Scientist: The target is a thermonuclease family protein from Chitinilyticum: MVLQGEVVGVSDGDTVTLLGEGRVEYKLRLAYIDSPEKKQAFGQQAKKSLSDMVYRQQIEATITDVDRYGRGVAELRLNGRYVNLEQVAAGYAWVYRQYAKKDLSAGELREFVAAEEAAKAAQRGLWQDGSPTPPWQWRREQKEN

The starting antibody Fv, numbered sequentially along each chain, is: VH: QVQLVQSGAEVKKPGSSVKVSCKASGGSIILYPISWVRQAPGQGLEWMGWILLFNGKTNYAQKFQGRVIITADESSNTAYMELNSLKSEDTAVYYCAKGVSLIIDDDSDDYAYVLDIWGQGTMVTVSS VL: DIVLTQTPLSLPVSLGDQASISCRSSQSVLDDYGDDMLHWYLQKPGQSPKLLIYKASNRASGVPDRFSGSGSGTDFTLKISRVEAEDLGVYFCSQDNEDLRFTFGAGTKLELK

Here is the predicted structure of the unmutated complex.
């Protein structure tokens, strides 16, 4: 399902609010990626990176699923730019391989993995940390504490 | 506000099938999982499965896998639940339900999806 | 699937009593953010279930403050500080997982002595 609308909110590095037709707001999660949480190292920078790309922009969202929190799982595009992929390339998201393998072709998955490896090699964003904690591991560690 | 209106009560013989409809009005349900939940007389609630109308994706409870078929007609904003090989223990009220996303605080990860909008229920009686 | 065990199955009360209902899950209902995805519903005779409490302790809109939820992990409690006639009915706990697969407890009937 394809929606068009203005991004009126950015909650973190992988979550936006889209104002669609009829003034309906949609909470969208970027498919295939996982950004640092707001309280995690680089979380505020990941949020800023996404906001600089899409805040107050008219975007196209391709919704493929709905998660357990009722967020639309979406591919975001702005003027031909693939926002999900660019967030990885900028060093502000990890490829979430568990889910990406289920939904992406092998070619698409290679593109995402290549963007992640390029960000690592260039030490972009979160990759300035020599030993960054993935968001799924950070969340698990917060539960144990 | 979305309202869910279900088809009328049915009486069925053992071994037959039933198909219950759930039509939404007052808003689109295309992006929300529509769940089916049943309740036998004097018994608890059983979640049977859900469907996403926009792509037809389903998820079935293990107990009903192979007997339940949940379908949708996107153009009429309607979901359907079909239960096959009926037995007397399938006598129940069948509900459709839509979840609501509760966002408590945008600055935290405090989200929930809860079943808050329910149809009126459809009584299905299976008797010989 | 996660099994929810409610106790008691029947709870006779007088109006004005405090009532307490337990729900135990067969495994943890914590999500990835540390929230307990355990919800409470009330079903009155002839009606659909209505949400009372979500995420263990949050009251749904319009629910009186005499209802409170508590607990974590696998053990949860719903309390009614002073039972009123409108509170009579069957109470269900419910949980969901990452794929929105719901399960319900067997229910607790709150009824007059």
């Amino acid at each position: 399902m394809v929606l068009q609308g203005e991004v009126v909110g950015v909650s973190d590095g992988d979550t936006v609010t889209l104002l669609g037709e009829g003034r309906v707001e949609y909470k969208l999660r970027l498919a295939y990626i996982d950004s640092p949480e707001k309280k995690q190292a680089f979380g505020q920078q990941a949020k800023k990176s996404l906001s600089d790309m899409v805040y107050r922009q008219q975007i196209e969202a391709t919704i493929t699923d709905v998660d357990r929190y009722g967020r639309g799982v979406a591919e975001l595009r702005l003027n031909g730019r693939y926002v999900n992929l660019e967030q990885v390339a900028a060093g502000y998201a990890w490829v979430y391989r568990q889910y990406a393998k289920k939904d992406l072709s092998a070619g698409e998955l290679r593109e995402f993995v290549a963007a992640e490896e390029a960000a690592k090699a260039a030490q972009r964003g979160l990759w300035q940390d020599g030993s960054p904690t993935p968001p799924w591991q950070w969340r698990r560690e917060q539960k144990e504490n | 506000q979305v309202q869910l209106v279900q088809s009328g009560a049915e009486v069925k013989k053992p071994g037959s099938s039933v198909k219950v409809s759930c039509k939404a009005s007052g808003g689109s349900i295309i992006l929300y999982p529509i769940s089916w939940v049943r309740q036998a007389p004097g018994q608890g609630l059983e979640w049977m499965g859900w469907i996403l109308l926009f792509n037809g994706k389903t998820n079935y409870a293990q107990k009903f896998q192979g007997r339940v078929i949940i379908t949708a007609d996107e153009s009429s904003n309607t979901a359907y639940m079909e239960l096959n090989s009926l037995k007397s223990e399938d006598t129940a009220v069948y509900y459709c339900a839509k979840g609501v996303s509760l966002i408590i605080d945008d600055d935290s990860d405090d989200y929930a999806y809860v079943l808050d909008i329910w149809g009126q229920g459809t009584m299905v009686t299976v008797s010989s | 699937d996660i099994v929810l065990t409610q106790t008691p199955l029947s709870l006779p009360v007088s109006l004005g009593d405090q009532a307490s209902i337990s729900c135990r899950s067969s495994q943890s209902v914590l999500d990835d953010y540390g929230d307990d995805m355990l919800h409470w519903y009330l079903q009155k005779p002839g009606q659909s279930p209505k949400l009372l409490i979500y995420k263990a302790s949050n009251r749904a809109s319009g629910v009186p403050d005499r209802f409170s939820g508590s607990g974590s992990g696998t053990d949860f409690t719903l309390k009614i500080s002073r039972v009123e006639a409108e509170d009579l009915g069957v109470y269900f706990c419910s949980q969901d997982n990452e794929d929105l697969r719901f399960t319900f407890g067997a229910g607790t009937k709150l009824e007059l002595k």

Colleague: All the structures and binding changes here are predictions, not measurements.

Scientist: Which word fits the predicted binding of heavy L31Y with light D32E: stronger or weaker?

Colleague: Stronger, so this becomes the reference. Heavy L31, in CDR-H1, rests against target M1, Y26 and I63. Tyrosine keeps the latter two, reaches V66 and hydrogen-bonds to the G72 backbone. In CDR-L1, the longer light E32 forms a salt bridge with target R139, despite lying near target D34. Added reach may help at either position.

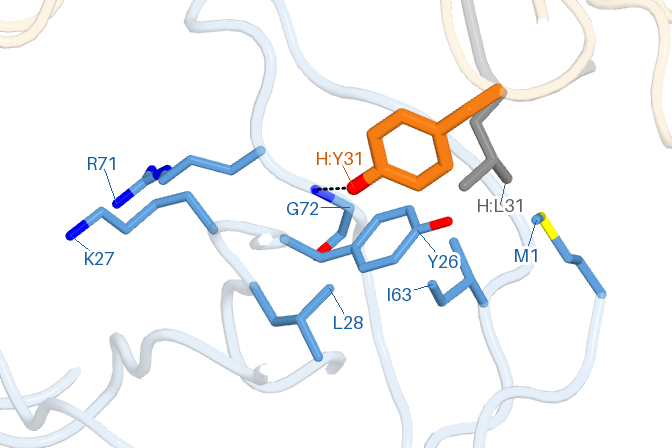
Heavy L31Y is shown with the old side chain gray, the new one orange, and target residues including Y26, I63 and G72 blue. Here and below, any dashes link polar atoms that lie close in one sampled model; only those that persist from model to model count as bonds in the text.

Scientist: Might light E32Q/D96N/L100M make it a weaker binder in the predictions?

Colleague: Yes, far weaker, with no reliable placement on the target. In the reference, light E32 pairs with target R139, while light D96 and L100 in CDR-L3 hold target R68. Neutral amides cannot form those acids' salt bridges, a plausible cause.

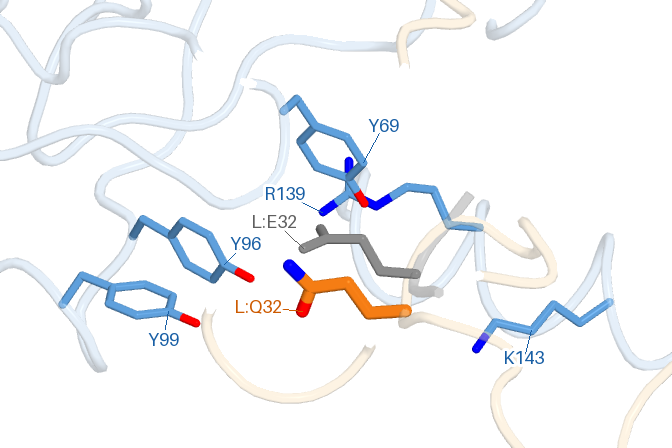
Light E32Q is overlaid on the reference pose near target Y69, R139 and K143.

Scientist: Up, down or flat: where does heavy S108R/Y111S/A112P take computed binding?

Colleague: Down. These CDR-H3 positions have only glancing contacts beforehand, and no firmer ones afterward. But the antibody shifts, and heavy Y31 leaves target I63 and V66. The replacements may reshape the loop, since proline restricts the backbone.

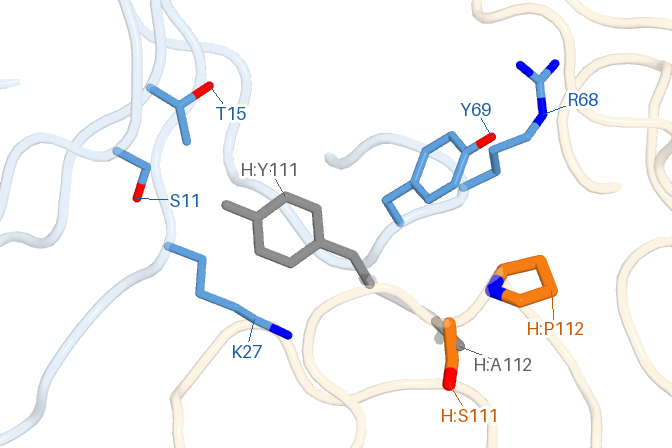
Heavy Y111S/A112P appears with target K27, R68 and Y69.

Scientist: Does heavy L52I/A112I/Y113R improve predicted binding?

Colleague: No, it makes it much worse, and the pose is uncertain. In the reference, heavy L52 in CDR-H2 lies against target D65 and V66, and heavy Y113 covers target Y69 and G70. Arginine may be a poor substitute for that ring so near target R68, though its effect isn't isolated.

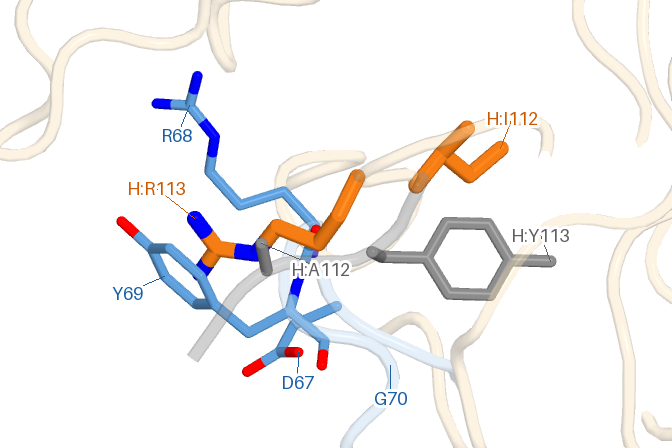
Heavy A112I/Y113R is superimposed on the reference pose beside target R68, Y69 and G70.

Scientist: Is heavy Y32I/D109F with light L100I modelled as stronger or weaker?

Colleague: Much weaker, without a trustworthy structure to explain why. Beforehand, heavy Y32 touches target G70, light L100 touches target R68, and heavy D109 sits near the target acids D12 and E37. Phenylalanine removes that like charge but offers such a polar patch no hydrogen bonds.

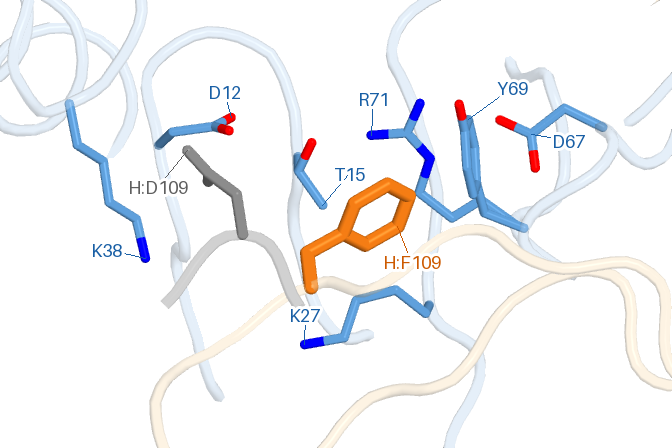
Heavy D109F is laid onto the reference pose near target D12, K38 and R71.

Scientist: Could you tell me whether heavy Y31F/L52A/D109Q is expected to weaken binding?

Colleague: Yes, it is. Heavy F31 keeps the ring's packing but lacks the hydroxyl that bonds to target G72, and heavy A52 falls short of target D65 and V66. Heavy Q109 gains a hydrogen bond to target D12, apparently too little to compensate.

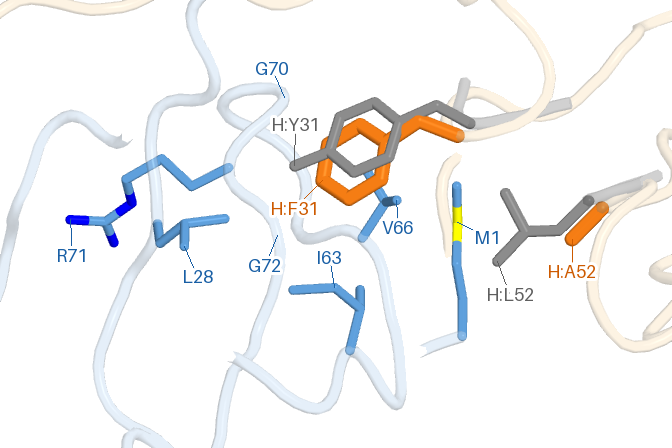
Heavy Y31F/L52A is shown with target I63, V66 and G72.

Scientist: For heavy Y113H with light D31W, is predicted binding up, down or flat?

Colleague: Down. Heavy H113 trades packing against target Y69 and G70 for contact with R68. Light W31 lies against target R68 and Y69 but loses aspartate's hydrogen bonds. The antibody moves, pulling heavy Y31 off target I63 and V66, which may outweigh the new contacts.

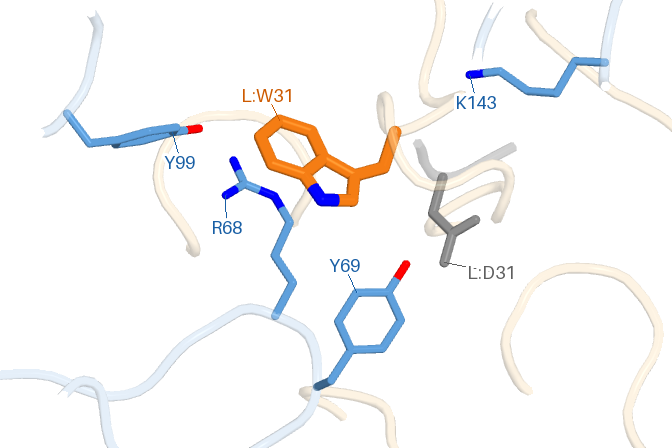
Light D31W appears beside target R68, Y69 and K143.

Scientist: Does heavy N55W/D107N with light M37I improve modelled binding?

Colleague: No, it is far worse, and no dependable pose emerges. In the reference, heavy N55 hydrogen-bonds to the target T64 backbone, heavy D107's backbone bonds to target K38, and light M37 grazes target R68 and Y69. Bulky tryptophan may not fit a small polar contact, but any of the three could contribute.

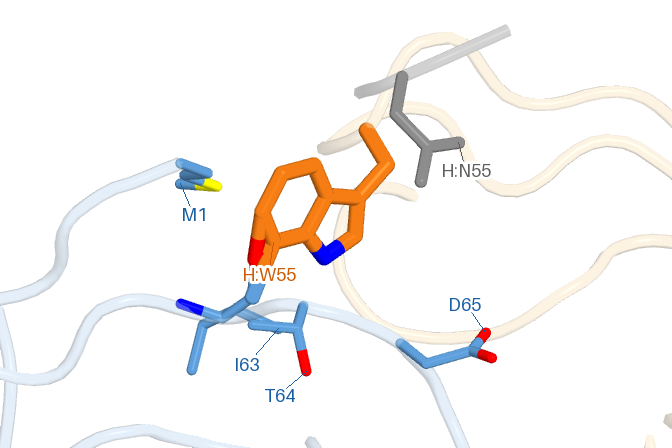
Heavy N55W is shown with target I63, T64 and D65.

Scientist: Pick the prediction for heavy S101T with light L30K/N97D: stronger or weaker?

Colleague: Stronger, and all three enter the reference. Heavy T101 in CDR-H3 keeps serine's hydrogen bond to the target Y69 backbone and adds packing, plausibly through its extra methyl. Light D97 retains a backbone bond to target R68, whose charge may suit an acid. Light K30 makes no lasting contact. Elsewhere, heavy D109 and Y111 engage target R71.

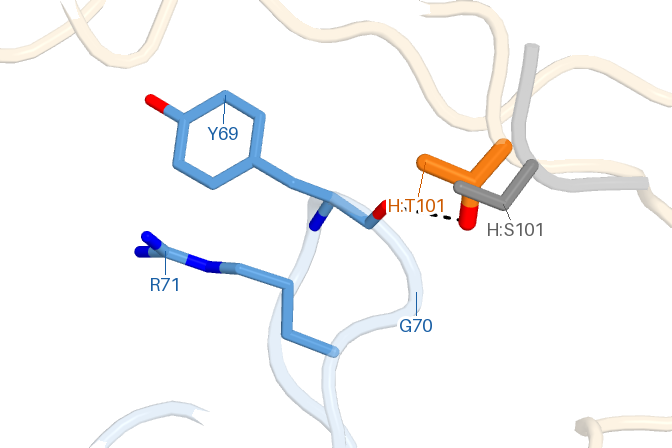
Heavy S101T appears with target Y69, G70 and R71.

Scientist: I wonder whether heavy I30S/S108N/Y113N gives a weaker predicted binder.

Colleague: Yes, a weaker one. Heavy N113 only brushes target Y69 and G70, where tyrosine sits snugly. Heavy positions 30 and 108 have little contact either way, so I suspect the missing ring, although heavy D107 also loses its salt bridge to target K38.

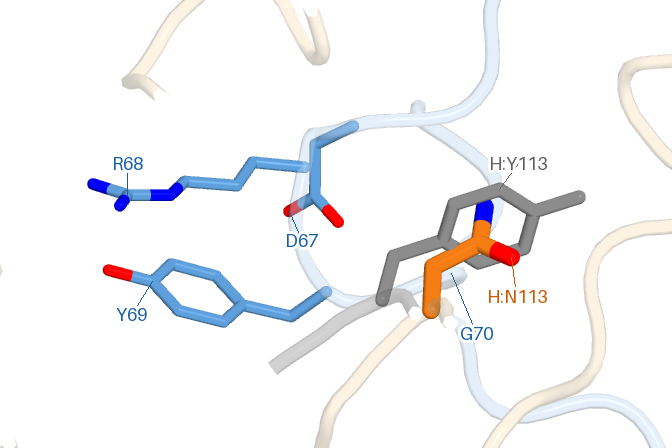
Heavy Y113N is shown beside target D67, R68, Y69 and G70.

Scientist: Does computed binding go up, go down or stay flat with heavy T101Y/D109S and light Y33F?

Colleague: Sharply down. Heavy Y101 packs more broadly but loses the bond to the target Y69 backbone. Heavy S109 swaps a salt bridge with target R71 for a hydrogen bond to D12. Light F33 keeps tyrosine's packing against target Y69 and R139, so the heavy replacements seem likelier causes.

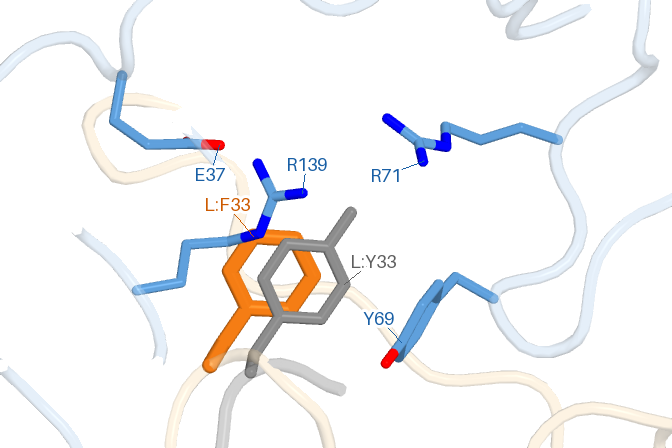
Light Y33F appears among target E37, Y69, R71 and R139.

Scientist: Is heavy Y32L/Y111V with light Y33D expected to improve binding?

Colleague: No, to worsen it greatly. Light D33 gains a salt bridge to target R139 but leaves Y69, and heavy V111 no longer reaches target R71. Heavy L32 picks up target G70, yet heavy Y31 and N55 lose their bonds to the target backbone. The gains apparently cannot replace the aromatic rings.

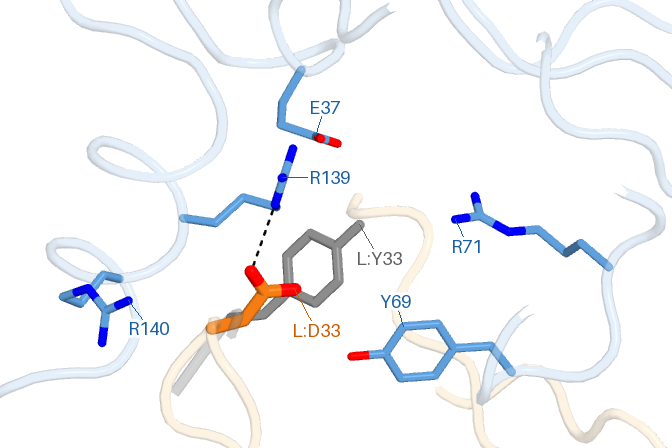
Light Y33D is shown near target Y69, R71 and R139.

Scientist: Stronger or weaker: what is predicted for heavy Y31L with light E32D/D97N?

Colleague: Weaker. These restore starting residues. Heavy L31 loses the hydrogen bond to target G72, light D32 the salt bridge to target R139, and light N97 the backbone bond to target R68. That supports the earlier replacements as a group without separating them.

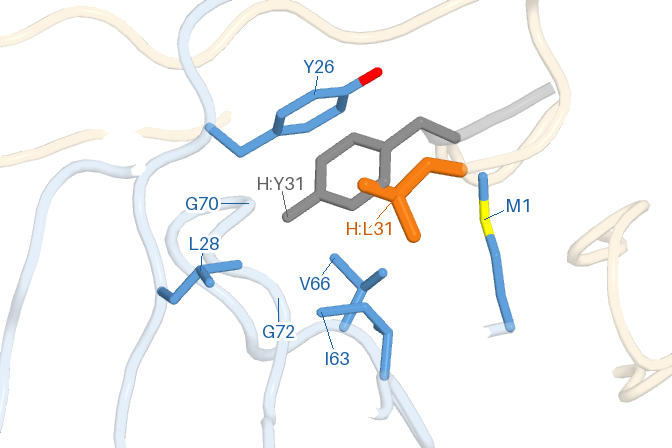
Heavy Y31L appears with target Y26, I63, V66 and G72.

Scientist: Would heavy I30A/K57S weaken modelled binding?

Colleague: No, it is about equivalent, and the reference stays. Heavy I30 only skims target M1, while heavy K57 in CDR-H2 forms a salt bridge with target D65. Both contacts vanish, suggesting they are dispensable. Salt bridges can be worth little when water competes for the charges.

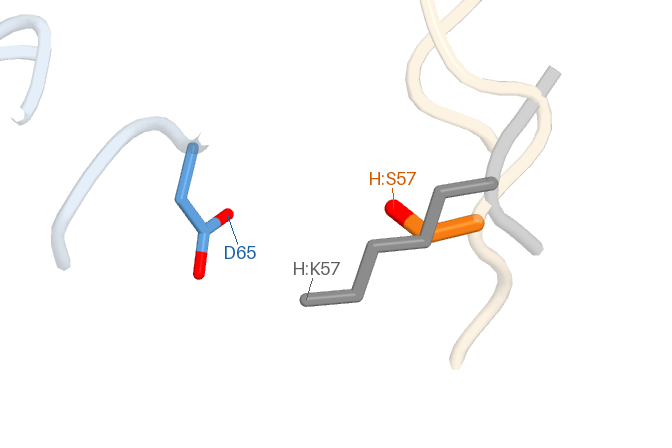
Heavy K57S is shown beside target D65.

Scientist: Up, down or flat for the predicted binding of heavy S108N/D109N with light A60F?

Colleague: Up, making this the reference. Heavy D109 pairs with target R71 but sits near the target acids D12, D14 and E37. Similarly sized, neutral asparagine hydrogen-bonds to D12 and E37 instead. Heavy N108 merely grazes target K39, and light F60 in CDR-L2 has no stable contact. Relieved repulsion with well-placed hydrogen bonds is a plausible reason, though unproven: variants carrying phenylalanine, glutamine or serine at heavy 109, alongside other replacements, fare worse.

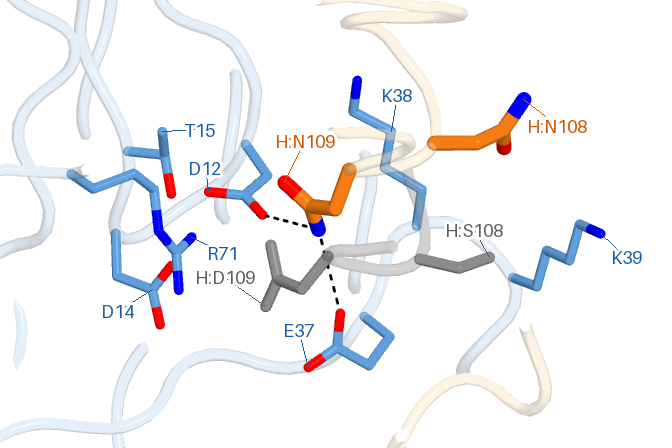
Heavy S108N/D109N appears with target D12, D14, E37, K39 and R71.

Scientist: Does heavy F54L/Y111G with light E32D improve computed binding?

Colleague: No, it makes it far worse. Heavy F54 in CDR-H2 spans target M1 and I63 through V66, whereas leucine reaches only M1 and I63. Heavy G111 gives up packing against target K27, Y69 and R71, and light D32 again misses the salt bridge to target R139. All three shortenings may contribute.

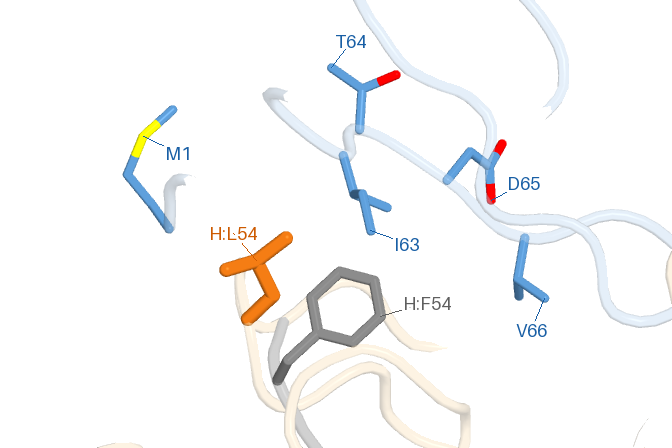
Heavy F54L is shown with target M1, I63, T64, D65 and V66.

Scientist: Which design is best overall?

Colleague: The one carrying heavy L31Y/S101T/S108N/D109N and light L30K/D32E/A60F/N97D. Its predicted binding is far better than the start's, with a confidently modelled interface.

Its sequence is: VH: QVQLVQSGAEVKKPGSSVKVSCKASGGSIIYYPISWVRQAPGQGLEWMGWILLFNGKTNYAQKFQGRVIITADESSNTAYMELNSLKSEDTAVYYCAKGVTLIIDDDNNDYAYVLDIWGQGTMVTVSS VL: DIVLTQTPLSLPVSLGDQASISCRSSQSVKDEYGDDMLHWYLQKPGQSPKLLIYKASNRFSGVPDRFSGSGSGTDFTLKISRVEAEDLGVYFCSQDDEDLRFTFGAGTKLELK

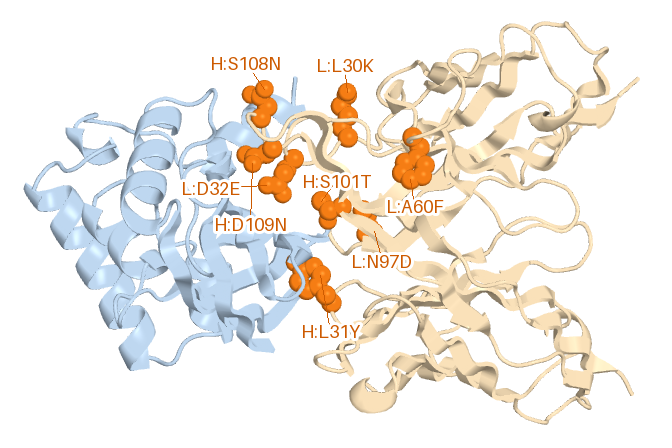
The final complex shows the target pale blue, the binder pale orange, and side chains that differ from the start as orange spheres.

Scientist: So what does this target want from a binder?

Colleague: The predictions favor surrounding target R68 and Y69. That means aromatic rings at heavy 111, heavy 113 and light 33 against Y69, a small hydrogen-bonding threonine at heavy 101, and acids at light 96 and 97 beside R68. Along target I63 to V66, they favor broad packing from heavy Y31, L52 and F54, with heavy Y31 and N55 bonding to the target backbone. Light 32 does best with glutamate, long enough to pair with target R139, and heavy 109 with asparagine facing the target's acids.

They disfavor shrinking those rings, putting bulky residues at heavy 55, heavy 101 or light 31, and neutralizing the acids paired with target R68 and R139, while heavy I30 and K57 appear negotiable. Because every variant combines replacements, each position's preference remains an inference.